Target, a nucleotidyl transferase of the AbiEii/AbiGii toxin family from Actinomycetes (possibly a single domain): MWPAPAEAVLPLLLGGTLRLLGYPDHMVLAEKIVTALERGEQNTRWRDFTDIAAIARSRVVSGADLQEAIGVVARYRQVELEPLGQLLSQMPAFAQRKWEVWRKKQRLEQSTPERFSDLLATCLDFVEPVLAGNADRLHWNFSSQAWEEPTSASAEGALNSSSSLIAGEKTSD

Starting design, a 71-residue minibinder: SSPFEKALMLYYAHKSLLDAREENGNPGPGQVDPEAVLKHFLPYIKKLPPEERERAIREFRETLREVLRAQ

Backbone model:
């Protein structure tokens, strides 16, 4: 029962996923990360990568919580954990054209990079330390774009803010 | 199962329901066939051994019933 979801603020990544508001960021991330590991280089779920990057741009994330969540999802789905960057090393080379088409179709030119390699690099900077077990004592600081040691205020803030933010879900789904 | 695993099952139930509604032209809440919703869940458990897969399906059906009742 670690903190209730901190997603009452409806960021851009939730436009297509508003119906899933109320779940913890680390659960949503874990499912998308495990899906990326499962699908490998042939993955066409571009939105999963844009959602991961959007969370990294705007949210504080506990490394311990995300690592635990990835483990639970991976065990549940029977997906092997491995370094994602190595697994997807050739994806930018052959995914670029399809990424461009999807990006324009979704009207995401103002909020996503032209090159898939840049999107993937943003995702990997965020995800790889957790997959490597190097972030279990850290929190992601979206302002600095880095995994950092938490402060007492930061830990209290994450605990206090999560219960009040669930109320942001709309009934328009 | 742990609180997190229960939350994950609930997440999959909501996601599968929304996917099924989209596939069927977004009918009203009480008009979606639960078996059509299950179809969207099965890929998540495709790697499970048969006995575990059957258990996951039972849990999914129970969870989906709760989701539909709350609609």

At the outset, the binder's first helix lay across a largely helical site that included the target's Tyr23, Met27, Glu31 and Tyr76. Its second helix and the following loop reached the target's Glu38, Arg77 and Gln78. All structures and outcomes here were predicted by computation, and none was measured in an assay. Each round altered the incumbent, the best design up to that point, which stayed in place unless a variant outperformed it.

The first round, H14Y, gave a predicted loss. His14, in the binder's first helix, had hydrogen-bonded to the target's Tyr23, whereas tyrosine found no lasting partner and the binder shifted. New packing elsewhere along the helix apparently did not compensate.

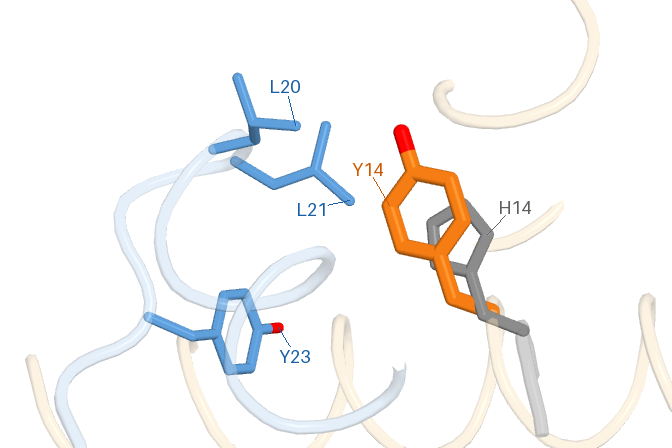
H14Y near the target's Leu20, Leu21 and Tyr23, with the old side chain in gray, the new one in orange and target residues in blue. The close-ups each come from a single predicted structure, whose polar contacts are dashed; the discussion ignores those that don't recur across predictions.

With L8M, the modelled interaction got weaker. Leu8, in the same helix, had rested against the target's Val73 and Tyr76, and the methionine variant could not be placed reliably. A branched, less flexible side chain may have suited that hydrophobic patch better.

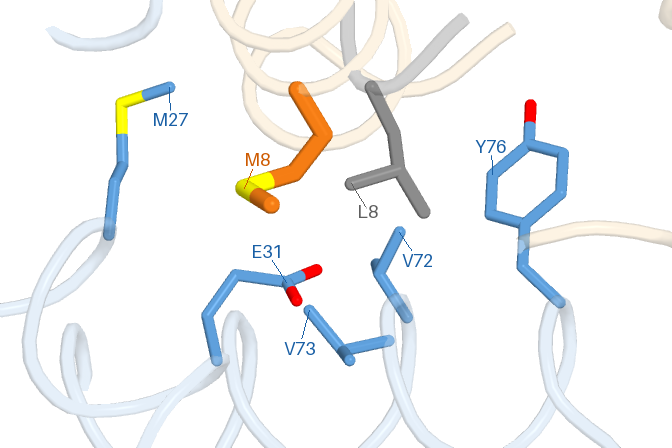
L8M with the target's Met27, Val72, Val73 and Tyr76.

L10P brought a large predicted loss. The binder's Leu10 had made a backbone hydrogen bond to the target's Tyr23, but with proline no convincing binding arrangement emerged. Proline lacks an amide hydrogen and probably distorted the first helix.

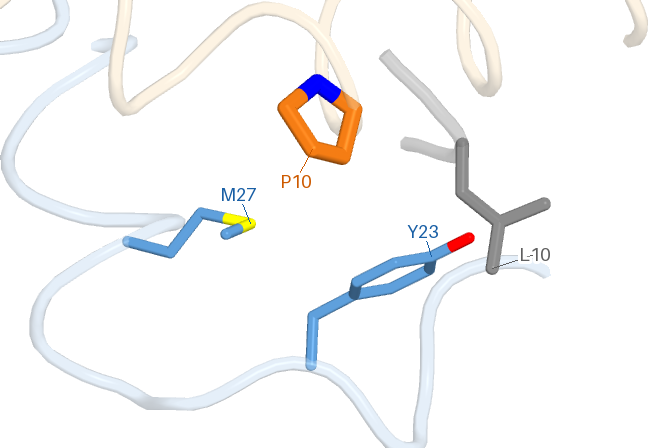
L10P, overlaid on the earlier design's pose, with the target's Tyr23 and Met27.

F41W+I45Y was expected to reduce affinity greatly. Both original residues, in the binder's second helix, had only grazed the target's Tyr76, and the variant had no dependable placement. The larger rings may have disturbed the binder's own packing, though neither could be blamed individually.

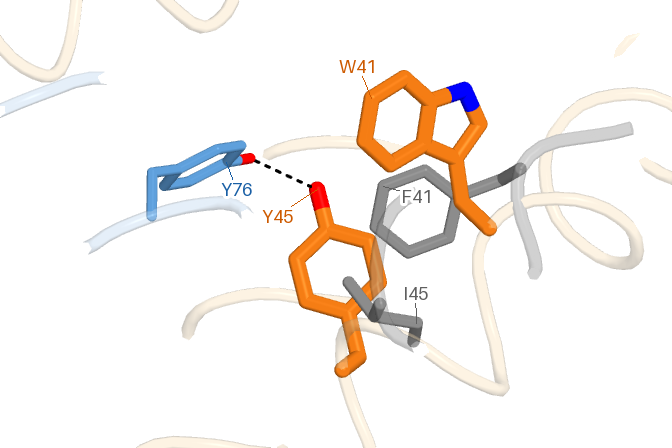
F41W+I45Y beside the target's Tyr76.

L48A produced a predicted loss. Leu48, in the loop after the binder's second helix, had packed against the target's Gln78. Alanine scarcely reached that residue, which suggested that a methyl group was too short here.

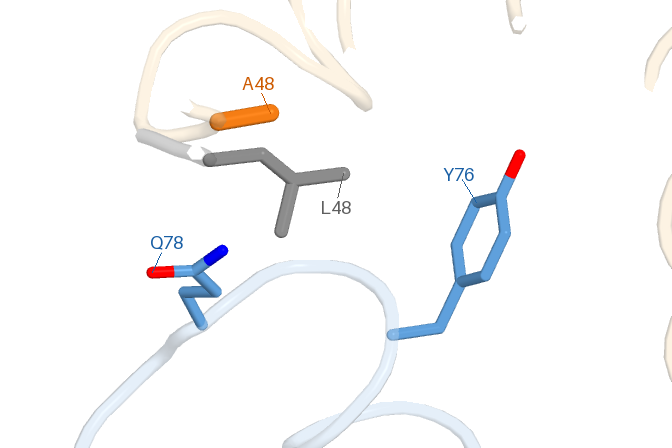
L48A with the target's Tyr76 and Gln78.

The next round, L10A+L48E, weakened the modelled interaction. The binder's Ala10 kept the backbone hydrogen bond to the target's Tyr23, which required no particular side chain. Glu48 traded leucine's packing for glancing contact with the target's Arg75, Tyr76 and Gln78, and the binder moved. That lost packing was a plausible cause, but the two substitutions were not separated.

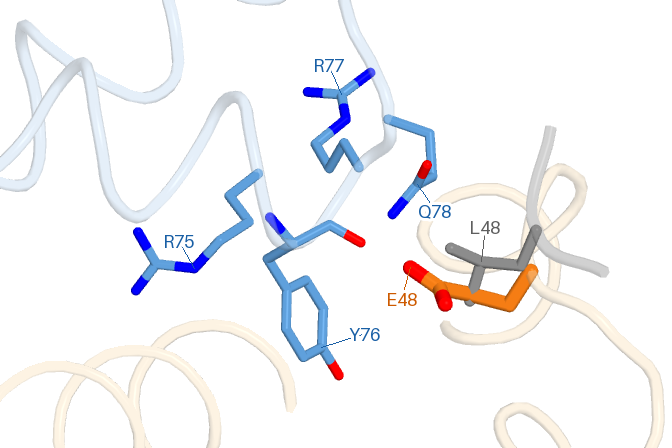
L48E with the target's Arg75, Tyr76, Arg77 and Gln78.

Y44F+A56L was expected to lower affinity. Tyr44, in the binder's second helix, had lain against the target's Arg77, while Ala56, in the third, had only brushed the target's Tyr76. The variant's position was uncertain, leaving open whether the missing hydroxyl or the added bulk mattered.

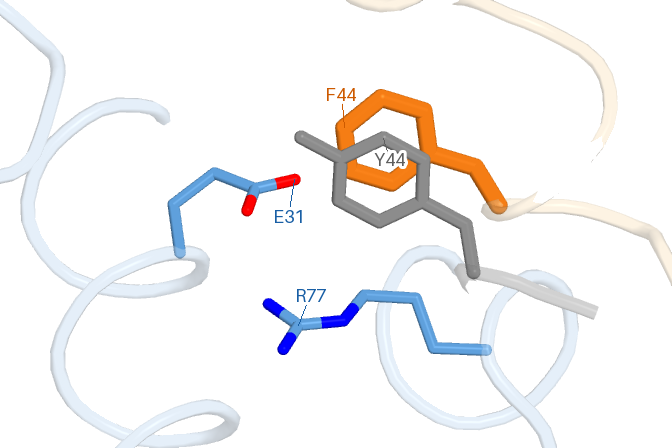
Y44F with the target's Glu31 and Arg77.

For A7F+L18F, the predicted loss was large. In the binder's first helix, Ala7 had sat against the target's Met27, and Leu18 had lacked a consistent partner. No reliable complex emerged. A ring in the space of a methyl group could have caused crowding, although A7F was not tried alone.

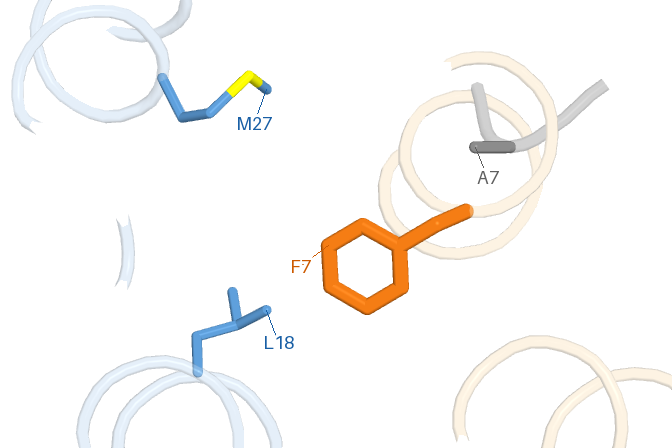
A7F with the target's Leu18 and Met27.

F41M made the modelled interaction much weaker and left the binding arrangement unresolved. The binder's Phe41 had made only marginal contact with the target's Tyr76, so the interface did not explain this. Both variants that replaced it fared poorly, perhaps because it supported the binder's fold.

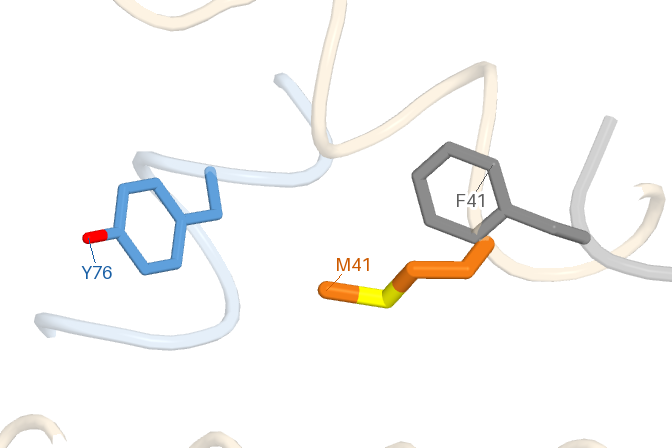
F41M beside the target's Tyr76.

P3V left predicted affinity essentially unchanged and was not kept. Neither proline nor valine, at the start of the binder's first helix, engaged the target steadily. The binder's Ala7 lost its packing on the target's Met27 at no evident cost.

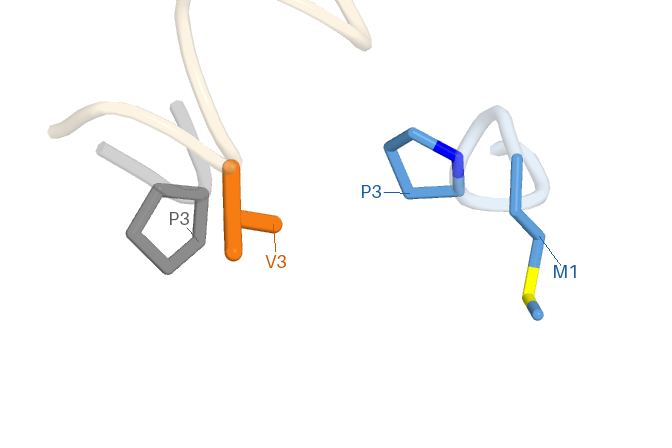
P3V near the target's Met1 and Pro3.

Y12F was expected to reduce affinity sharply. Tyr12, in the binder's first helix, had packed against the target's Glu31 and Tyr76, and the phenylalanine variant could not be docked with confidence. Since only a hydroxyl was removed, that group probably mattered, perhaps as a partner for the Glu31 carboxylate.

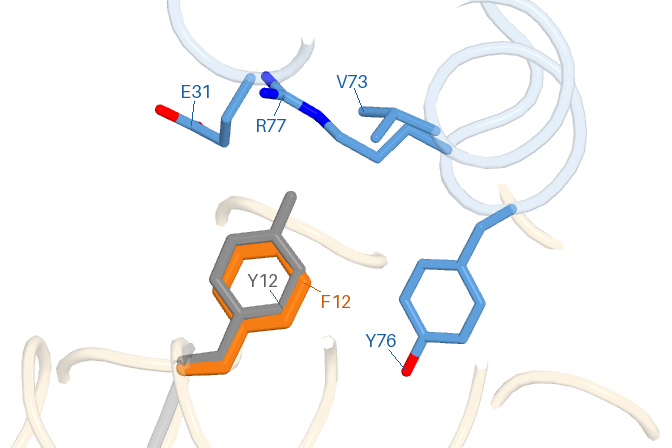
Y12F, overlaid on the earlier design's pose, with the target's Glu31, Val73, Tyr76 and Arg77.

L48Q gave a predicted gain and became the incumbent. Where leucine had packed on the target's Gln78, glutamine hydrogen-bonded to the backbone of the target's Tyr76. The binder shifted, adding packing between its Phe4 and the target's Trp2, and between its His14 and the target's Tyr23. Glutamine seemed to offer both the reach that alanine lacked and a hydrogen-bond donor.

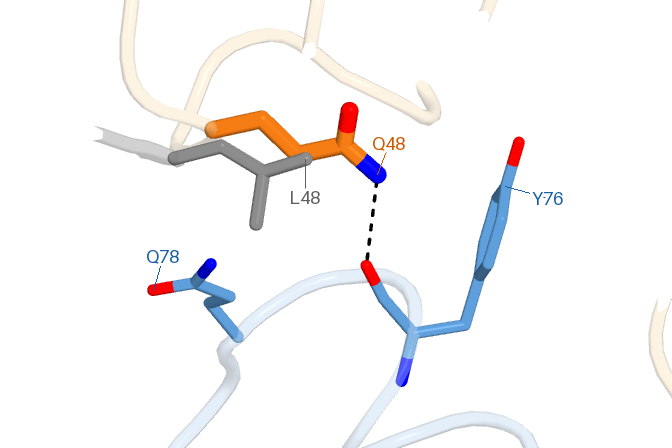
L48Q with the target's Tyr76 and Gln78.

Q48E caused a large predicted loss, with no trustworthy placement of the binder. Glutamate has nearly the shape of glutamine, but its carboxylate cannot donate a hydrogen bond. If the binder's Gln48 had been donating to the backbone carbonyl of the target's Tyr76, this would explain the result and fit the earlier round containing Glu48.

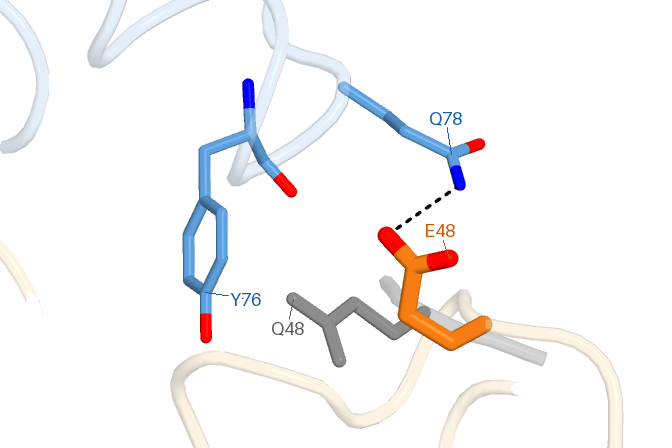
Q48E with the target's Tyr76 and Gln78.

H14Y+K15E was expected to enhance affinity, and both substitutions were carried forward. Lys15, in the binder's first helix, had placed a positive charge near the target's Arg45. Glutamate instead formed salt bridges with the target's Lys32, Arg45 and Arg47, and a backbone hydrogen bond to Arg47, despite the target's nearby Asp48 and Asp51. As the binder moved, Tyr14 packed on the target's Leu18, and the hydrogen bonds from binder positions 10 and 14 to the target's Tyr23 disappeared. Because H14Y alone had been unfavorable in the starting design, the charge reversal was the likelier source of the gain, though it was never tested separately.

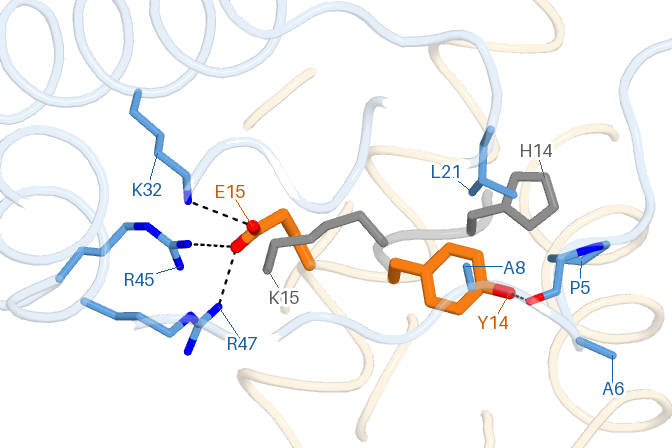
H14Y+K15E with target residues including Leu21, Lys32, Arg45 and Arg47.

With A70V, the modelled interaction stayed about as strong, and the incumbent was retained. The binder shifted, but neither residue at this position near the end of its third helix made lasting contact with the target.

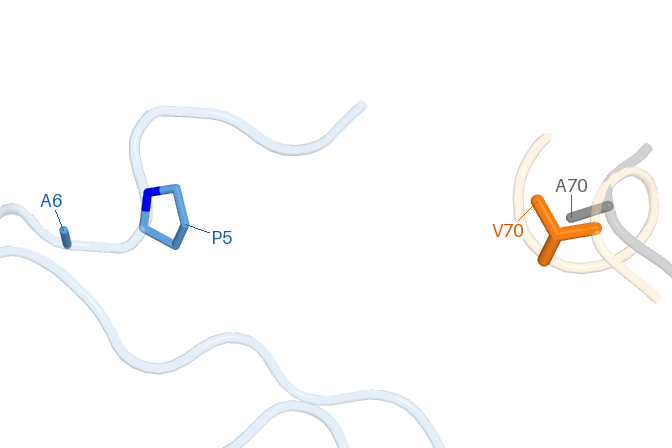
A70V near the target's Pro5 and Ala6.

E59L yielded a predicted gain and joined the incumbent. Neither glutamate nor leucine at this position in the binder's third helix touched the target consistently, so direct contacts offered no explanation. The binding geometry did change, possibly because leucine altered how the binder's helices packed together.

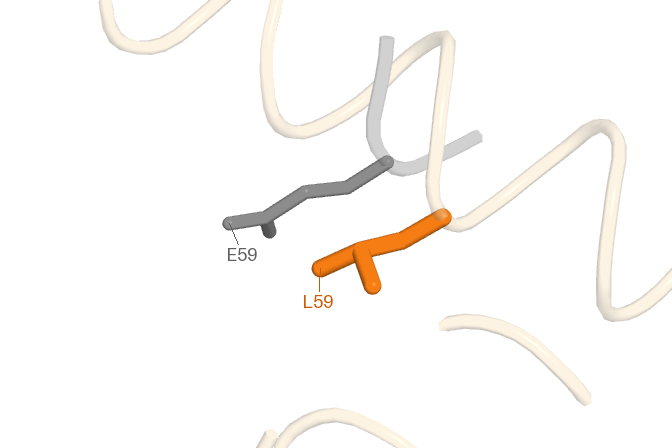
E59L, with no target residue close enough to be drawn.

K47R weakened the modelled interaction considerably. Lys47, in the binder's loop, had packed on the target's Gln78 and made hydrogen bonds with it involving the backbone. Arginine instead formed a salt bridge with the target's Glu38 and lay against the like-charged Arg77. The binder shifted, its Tyr12 lost both hydrogen bonding and packing with the target's Glu31, and its Tyr44 left Arg77. The new salt bridge, along with a hydrogen bond from the binder's Gln48 to the target's Tyr76, apparently could not repay those losses.

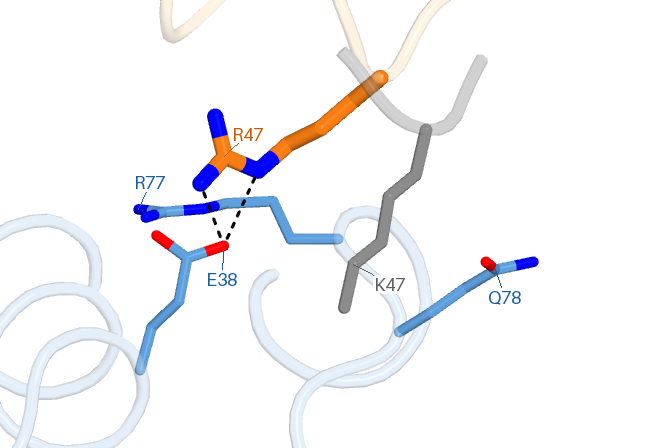
K47R with the target's Glu38, Arg77 and Gln78.

The best design overall carried H14Y+K15E+L48Q+E59L. It was predicted to bind far better than the starting design, and its interface was modelled with confidence.

Final design: SSPFEKALMLYYAYESLLDAREENGNPGPGQVDPEAVLKHFLPYIKKQPPEERERAIRLFRETLREVLRAQ

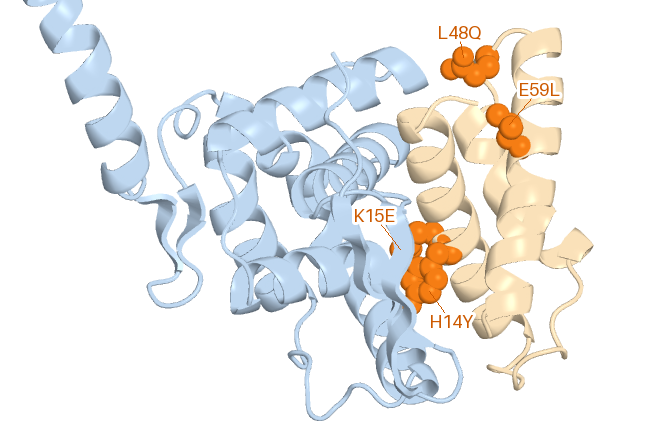
The whole final complex, with the target in pale blue, the binder in pale orange and the side chains that differ from the start as orange spheres.

For this target, the predictions favored a first helix with an aromatic and hydrophobic stretch followed by an acidic one. The binder's Leu8 packed on the target's Tyr76, Tyr11 covered the target's Tyr23, Val28 and Glu31, and Tyr12 needed its hydroxyl, probably for its hydrogen bond to Glu31. The target's basic patch of Lys32, Arg45 and Arg47 appeared to want a carboxylate at binder position 15. In the final model the binder's unchanged Asp19 and Glu22 also formed salt bridges there, though their importance was untested, and Tyr14 had been favorable only alongside Glu15.

On the other side of the site, the predictions favored binder Tyr44 against the target's Arg77, Lys47 against the target's Gln78, and a neutral hydrogen-bond donor, Gln48, at the backbone of the target's Tyr76. With little or no direct contact, Phe41 was best retained and leucine was preferred at binder position 59. The changes to avoid in the binder were proline within the first helix, methionine at 8 or 41, phenylalanine at 12, arginine at 47, alanine or glutamate at 48, and the paired substitutions that added bulk at 7 and 18 or at 41 and 45.